# Side-chain variants of a minibinder against TraB

This site on protein TraB from *Escherichia coli* is built mostly from strands, where nonpolar side chains lie among polar groups, charges and exposed backbone. A binder has to cover the nonpolar surface without leaving the polar groups short of partners. Here a helical minibinder of 90 residues is varied against that surface. All structures and outcomes come from computation, not from a laboratory assay.

Target sequence: MNKVQIGAPRTSASPGVIMKPEGSVKIAVMNGSRQVDQVVNGEWLTMKVLPEAGLPKGIHQLSDAKDASKNVHPHKHVGQVLHDDGRNVYQFSEGGIVKHSRGIFEKPPVVGKNYEIAYSRGQGKVIGEVSQEQAAKAEQKRSRSI

Starting binder sequence: GPSLKEILQMMRNATKKLEKDLKEEGLYSKEQRKRLIKYFKALIESVKATKGKYAEEYIKFLKMMEKSADGPLLRAIQAFIKLLEMIVAQ

Backbone model:
Amino acid sequence: MNKVQIGAPRTSASPGVIMKPEGSVKIAVMNGSRQVDQVVNGEWLTMKVLPEAGLPKGIHQLSDAKDASKNVHPHKHVGQVLHDDGRNVYQFSEGGIVKHSRGIFEKPPVVGKNYEIAYSRGQGKVIGEVSQEQAAKAEQKRSRSI
Amino acid sequence: GPSLKEILQMMRNATKKLEKDLKEEGLYSKEQRKRLIKYFKALIESVKATKGKYAEEYIKFLKMMEKSADGPLLRAIQAFIKLLEMIVAQ
Repeated sequence: MNKVQIGAPRTSASPGVIMKPEGSVKIAVMNGSRQVDQVVNGEWLTMKVLPEAGLPKGIHQLSDAKDASKNVHPHKHVGQVLHDDGRNVYQFSEGGIVKHSRGIFEKPPVVGKNYEIAYSRGQGKVIGEVSQEQAAKAEQKRSRSI
Repeated sequence: GPSLKEILQMMRNATKKLEKDLKEEGLYSKEQRKRLIKYFKALIESVKATKGKYAEEYIKFLKMMEKSADGPLLRAIQAFIKLLEMIVAQ
């Protein structure tokens, strides 16, 4: 059975943006907004335009996120949530972006807010929302423990 | 129910509405809007060329996009899904 193709094949190659597999998502934070972009039929399409929510400027590739339940170290993640797609919650953590099952959250996380999330034997638990000061302090402590 | 020709025209109308609504909302750049409109126009031409044979596959693709969309784009996706479902029902 043939897969349906919509339009001519395209390379969606903006300078500095690496093409990703169909369905890949990136968060572009720039010009006062954050944009949820997805690869659709070989092109990056902007699916949403949202407020920045205090997120760092740049292009954040969600396809590069590591699964926190499978990450041996660190077992504790403190940082801003940047995206919730209903299945996964994506968070800035030491070493990059990690993803957590949405199911570990009793309440939907708020994008831009800092959370402490800890794993024990692959089981994640949301400890809670933390202040920016607490997040910065936790980050310093982890960096010194390397 | 509506003919394939009528459904295709409804899809064209939904695409025109999307373009207008995105411009009025003012959140998307000209290039972002152009890419979105091009996608839906290409979908319409594919449905026309295949006489709707692959409507179920188009619905699957659109439902994946639906999870990421909001505002006028979400409404356009939902309109297209409904119209493709009419083709499937025939």

Each step modifies the template, the best design so far, and is compared with it. Target residues are labelled as such, and all others belong to the binder.

## Helices 2 and 3 and the adjoining loops

Step 1 combines Q32K, L43V, S68L and D70E, and is predicted to be severely damaging. In the template, Gln32 hydrogen-bonds to target Gln35 and Thr46, Leu43 rests on target Ile6, Ser68 hydrogen-bonds to target Gln38, and Asp70 lies against target Lys48. The variant cannot be placed reliably on the target, and no single substitution can be blamed.

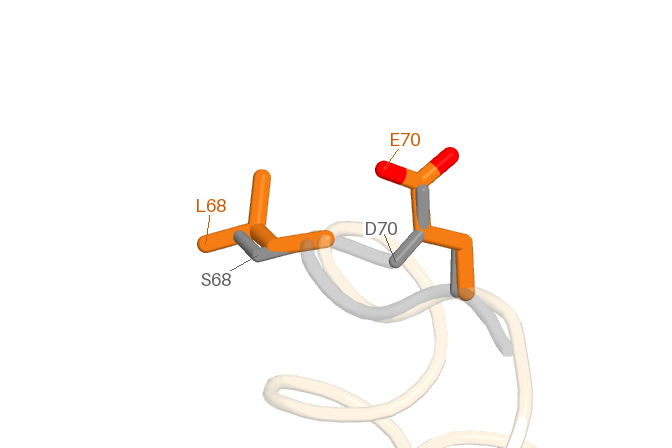
S68L and D70E, with the old binder laid onto the new pose, old side chains in gray and new ones in orange; target residues, otherwise blue, are too distant to appear. In every panel, a dashed line is a polar contact in that particular model; some don't hold up in repeat predictions, and the text doesn't count them.

Step 2, Y54F, is predicted to be tolerated, with no clear gain. Neither ring makes a lasting target contact from this position in helix 3, which may explain why the hydroxyl is dispensable. New contacts elsewhere, including a hydrogen bond from Arg35 to the backbone of target Trp44, bring no net benefit.

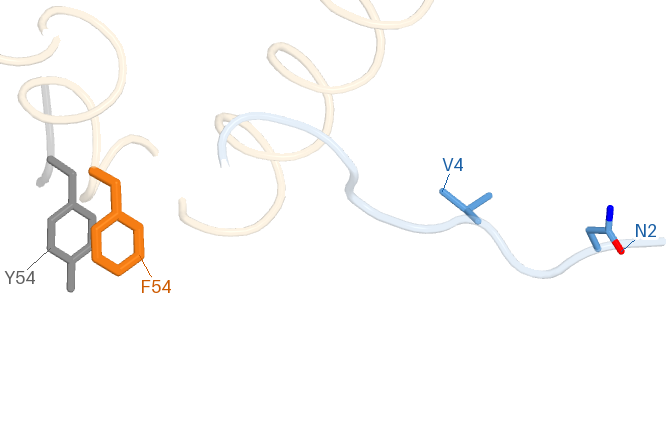
Y54F with target Asn2 and Val4.

With D70E alone, the variant of step 3 is predicted to bind more weakly. Both acids lie against target Lys48 from the loop before helix 4, and helix 2 even gains contacts, so the contacts do not explain the decline. Since the charge is unchanged, the extra methylene of glutamate may fit this loop less well.

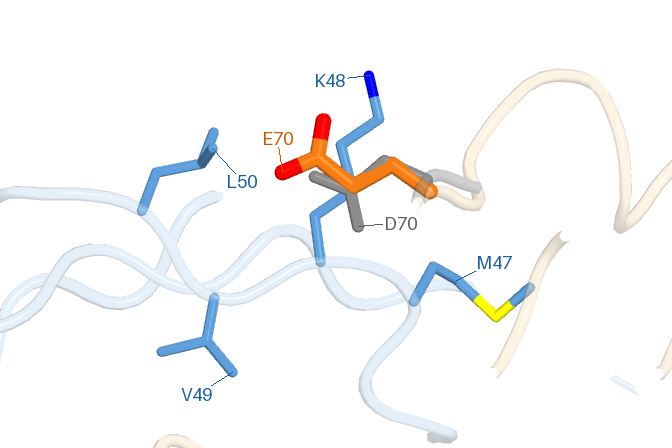
D70E with target Met47, Lys48, Val49 and Leu50.

Step 4 makes K38W, Y39S, Y58L and D70E, and predicted binding is far weaker. Tyr39 in helix 2 normally covers target Ile6, Val40 and Leu45, while Tyr58 meets target Val4 and Ile6; Lys38 has no steady partner. The variant has no dependable pose. Serine is probably too small to cover the patch under Tyr39, but the set also includes the unfavorable D70E.

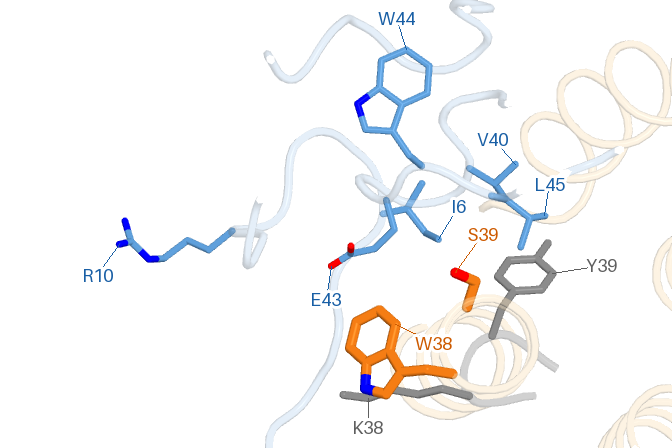
Y39S and K38W with target Ile6, Arg10, Val40, Glu43, Trp44 and Leu45.

In step 5, L27N, Y54L, E57Y and M65K are predicted to be strongly damaging. Met65 in helix 3 sits on target Val40 and Met47, whereas Lys65, in a different pose, meets target Ile6 and Gly7 and forms a salt bridge with target Glu43. Asn27 loses the contact of Leu27 with target Val49, and positions 54 and 57 hardly engage the target. Polar side chains plausibly suit the original nonpolar partners poorly. The starting design remains the template.

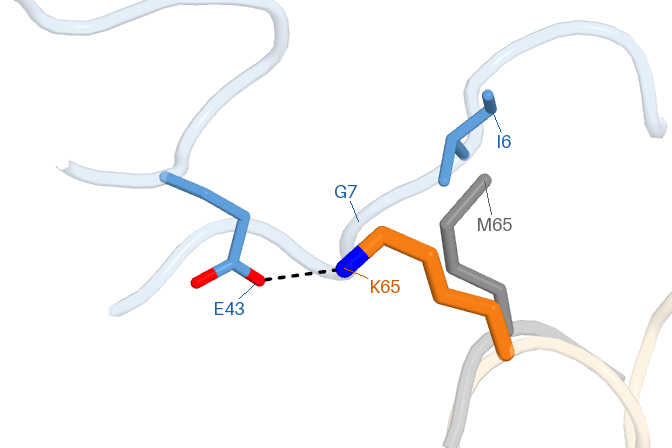
M65K with target Ile6, Gly7 and Glu43, the old binder laid onto the new pose.

## Helix 3 and the target strands

Step 6 introduces S68E, which is predicted to be advantageous. Ser68 touches target Met47 and hydrogen-bonds to target Gln38. Glu68 keeps the first contact, extends to target Val25 and Val36, and hydrogen-bonds to target His83 and, through backbone, to target Lys48. Met64 also gains contacts with target Gly23 and Gln38. The fuller packing may outweigh a nearby like charge, target Asp85, and the loss of contact between Leu27 and target Val49. S68E enters the template.

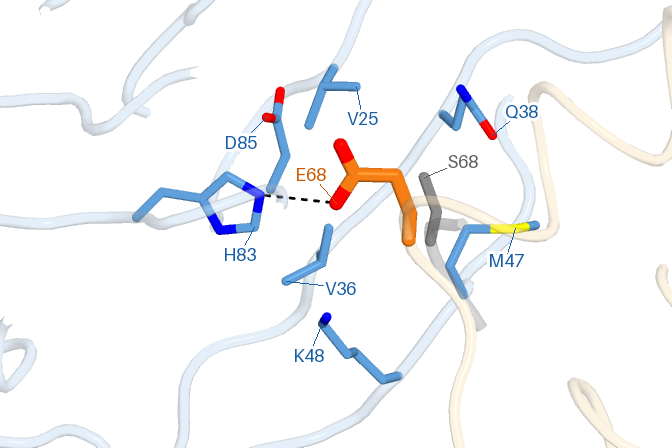
S68E with target Val25, Val36, Gln38, Met47, Lys48, His83 and Asp85.

Step 7 adds S46Y, E57Y, M64Q and M65E, giving a variant predicted to bind much more weakly. In the template, Ser46 grazes target Val4, Glu57 meets target Ile6, and the two methionines cover target Gly23, Val40 and Met47. No trustworthy pose remains. As in step 5, a charge at position 65 is a plausible cause, although neither step isolates it.

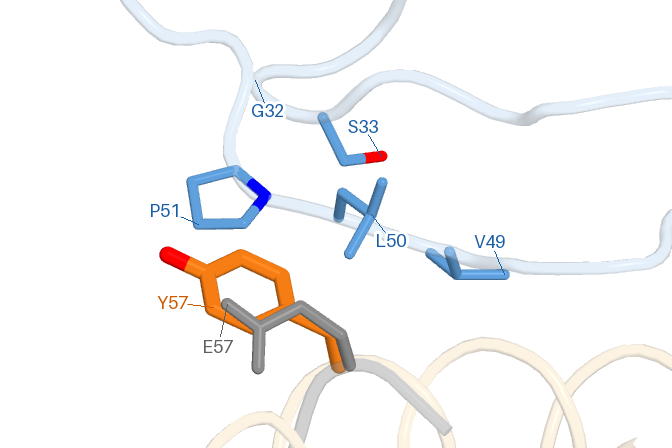
E57Y with target Gly32, Ser33, Val49, Leu50 and Pro51, the old binder laid onto the new pose.

## Around the target's N-terminal segment

Step 8 takes S46Y by itself and is predicted to be neutral. Where serine only brushes target Val4, tyrosine lies along target Lys3 to Ile6 and hydrogen-bonds to the backbone of target Val4. The larger footprint brings no advantage, so Ser46 stays. S46Y alone therefore does not account for step 7.

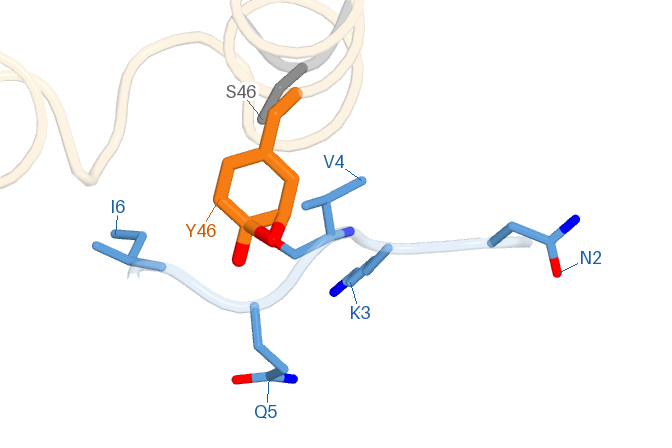
S46Y with target Asn2 through Ile6.

F61L, in step 9, is predicted to be slightly advantageous. Phe61 in helix 3 presses against target Ile6, while the smaller leucine only skims target Ile6 and Glu22. The contacts offer no clear reason for the gain, though less bulk may let the helix settle more comfortably. The template now carries F61L and S68E.

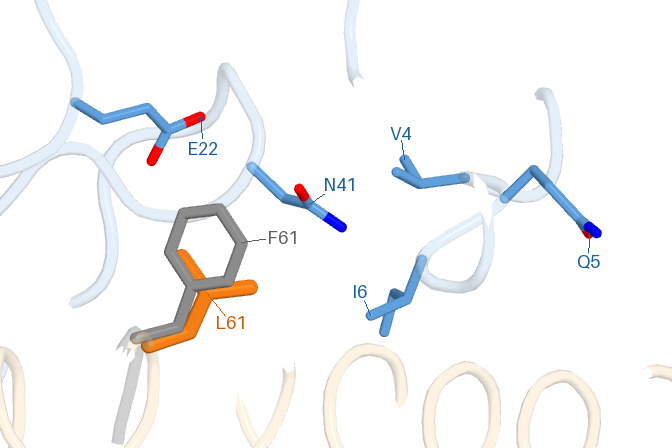
F61L with target Val4, Gln5, Ile6, Glu22 and Asn41.

Step 10 brings together K38W, E45G, Y54I and D70Q, and predicted binding is essentially unchanged. Trp38 reaches target Ala8, position 54 moves from target Gly7 to target Val4, and position 45 stays out of contact. Gln70 still lies against target Lys48, which now forms a salt bridge with Glu68. A charge at position 70 thus seems dispensable in this combination. None of the four is retained.

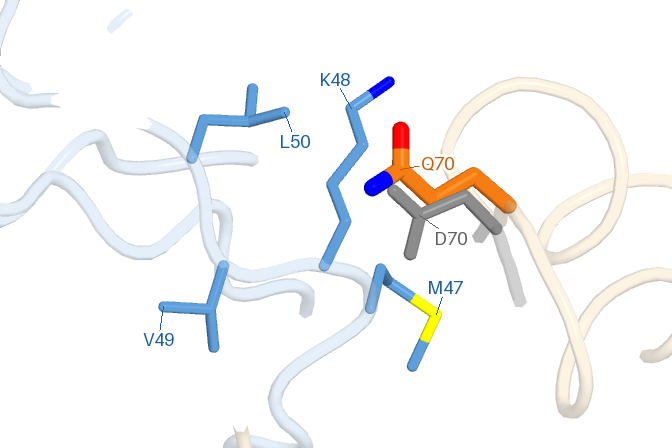
D70Q with target Met47, Lys48, Val49 and Leu50.

## Along the target strand bearing Met47

In step 11, T50Y, Y54S, M64W and L73W are predicted to be highly damaging. The tryptophans keep their predecessors' partners: target Gly23 and Gln38 for position 64, and target Met47 for position 73 in helix 4. Ser54 loses target Gly7, position 50 remains out of contact, and the pose shifts. The large indole rings may push the binder out of register, though their effect is not separated from the others.

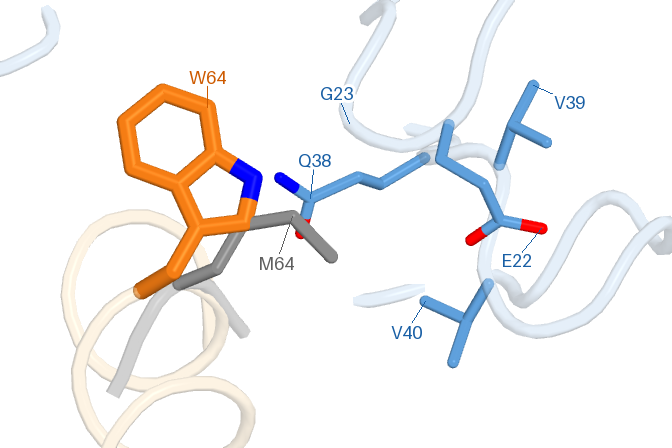
M64W with target Glu22, Gly23, Gln38, Val39 and Val40.

The variant of step 12, with Y28F, L36R, K38I and L43W, is predicted to bind more weakly. Lacking the hydroxyl, Phe28 still touches target Thr46 but loses the hydrogen bonds to the backbone of target Met47 and Lys48, and the contact with target Val49. Arg36 stays on target Leu45 and adds a bond to the backbone of target Thr46, while Gln32 loses its hydrogen bonds. Trp43 leaves target Ile6, and Ile38 has no steady partner. The cost may be spread over several losses, and the template is kept.

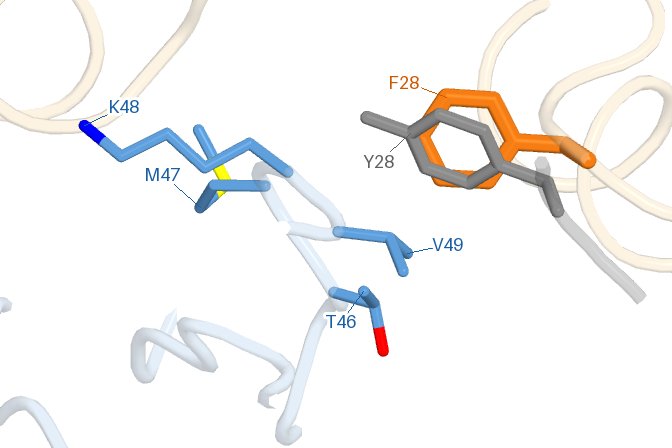
Y28F with target Thr46, Met47, Lys48 and Val49.

## Between target Gln38 and Lys48

Step 13 applies Y28L, T50S, Y54N and E68N, which are predicted to be tolerated without improvement. Leu28, like Phe28, retains only target Thr46, so the tyrosine's hydrogen bonds appear not to be essential. Asn68 gives up the reach of glutamate, touching target Met47 and hydrogen-bonding to target Gln38. Ser50 and Asn54 make no lasting contact. Why these losses cost so little is unclear, and the set is not adopted.

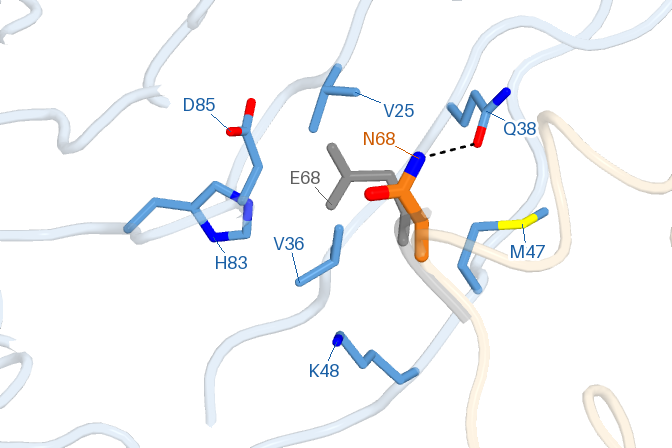
E68N with target Val25, Val36, Gln38, Met47, Lys48, His83 and Asp85.

Step 14 makes E68S, which is predicted to be damaging. Serine regains its bond to target Gln38 but loses target Val25, Val36, Lys48 and His83, mirroring step 6. Asparagine has the same partners as serine and was tolerated in combination, so lost reach may be only part of the explanation. The template keeps Glu68.

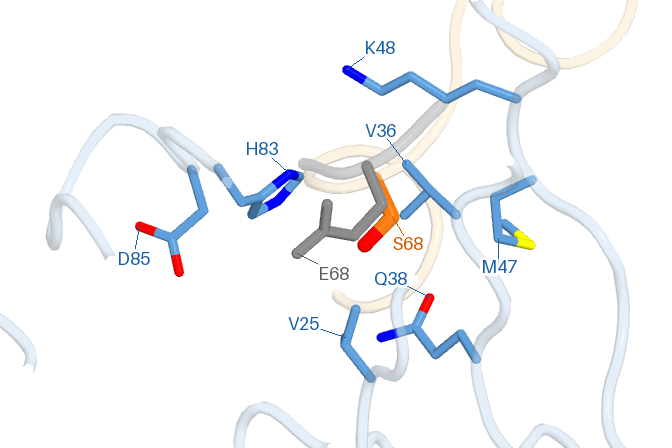
E68S with target Val25, Val36, Gln38, Met47, Lys48, His83 and Asp85.

With E31A, Y39F, Y54K and E68N, the variant of step 15 is predicted to bind slightly more tightly. Phe39 covers target Ile6, Val40 and Leu45 just as tyrosine does, suggesting that the ring matters more than the hydroxyl. Position 31 has no steady partner before or after, Lys54 loses target Gly7, and Asn68 again engages target Gln38 and Met47. The contacts do not reveal the source of the small gain. All four substitutions enter the template.

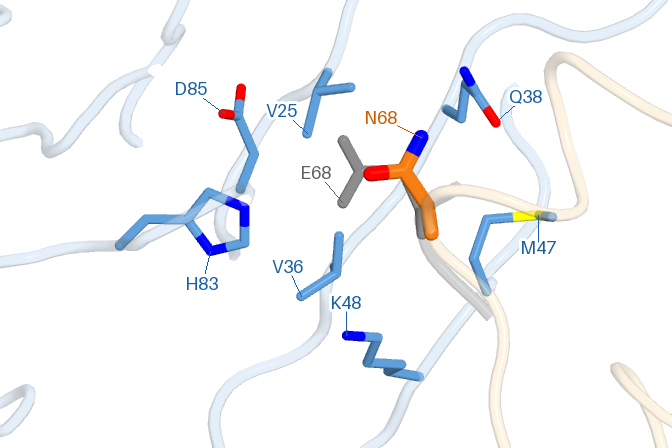
E68N with target Val25, Val36, Gln38, Met47, Lys48, His83 and Asp85.

Step 16, N68V, leaves predicted binding about level. Valine cannot form the side-chain hydrogen bond to target Gln38, but it rests against target Gln38 and Met47 and gains a backbone hydrogen bond with target Lys48. These interactions may compensate for the lost bond. Asn68 is retained.

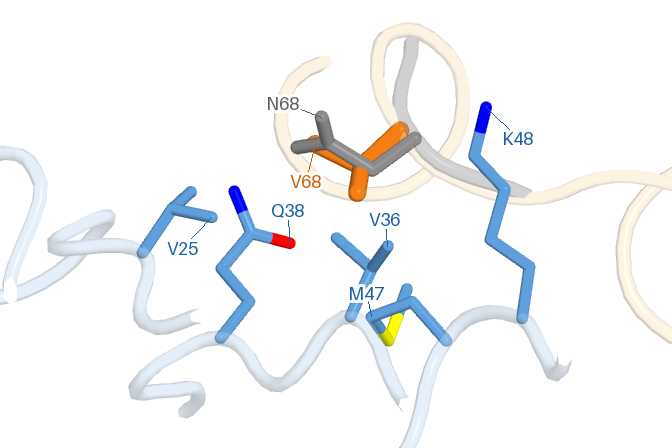
N68V with target Val25, Val36, Gln38, Met47 and Lys48.

## The interface as a whole

The best design is that of step 15. It differs from the start by E31A, Y39F, Y54K, F61L and S68N, and is predicted to bind far more tightly.

Final binder sequence: GPSLKEILQMMRNATKKLEKDLKEEGLYSKAQRKRLIKFFKALIESVKATKGKKAEEYIKLLKMMEKNADGPLLRAIQAFIKLLEMIVAQ

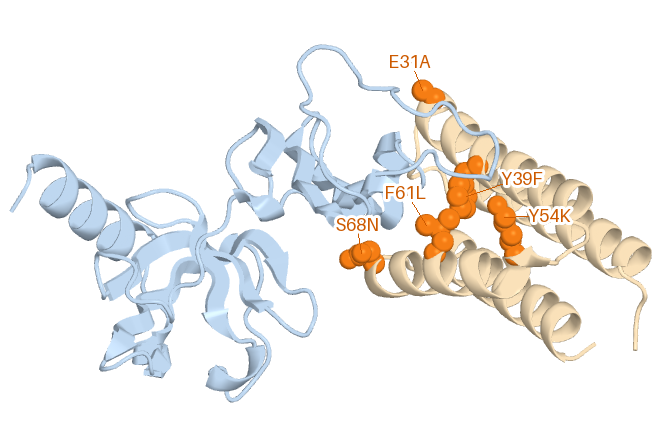
The whole final complex, with the target in pale blue, the binder in pale orange and side chains that differ from the start as orange spheres.

The predictions favor nonpolar cover for target Ile6, Val40, Leu45 and Met47. In the final design this comes from an aromatic ring at position 39, together with Leu36, Leu43, Tyr58, Leu61, Met65 and Leu73. Leucine is slightly preferred to phenylalanine at 61; support for the others rests on contacts and grouped substitutions. Gln32 and Tyr28 add hydrogen bonds to the target strands, although leucine is tolerated at 28 in one combination. At position 68, glutamate is favored over serine, while asparagine serves in combination and valine matches it.

The predictions disfavor glutamate at 70. With less certainty about the individual cause, they also argue against a charge at 65, a small polar residue at 39, and tryptophan at 43, 64 or 73. Position 54 accepts varied side chains, and added bulk at 46 brings more contact without a predicted gain in binding.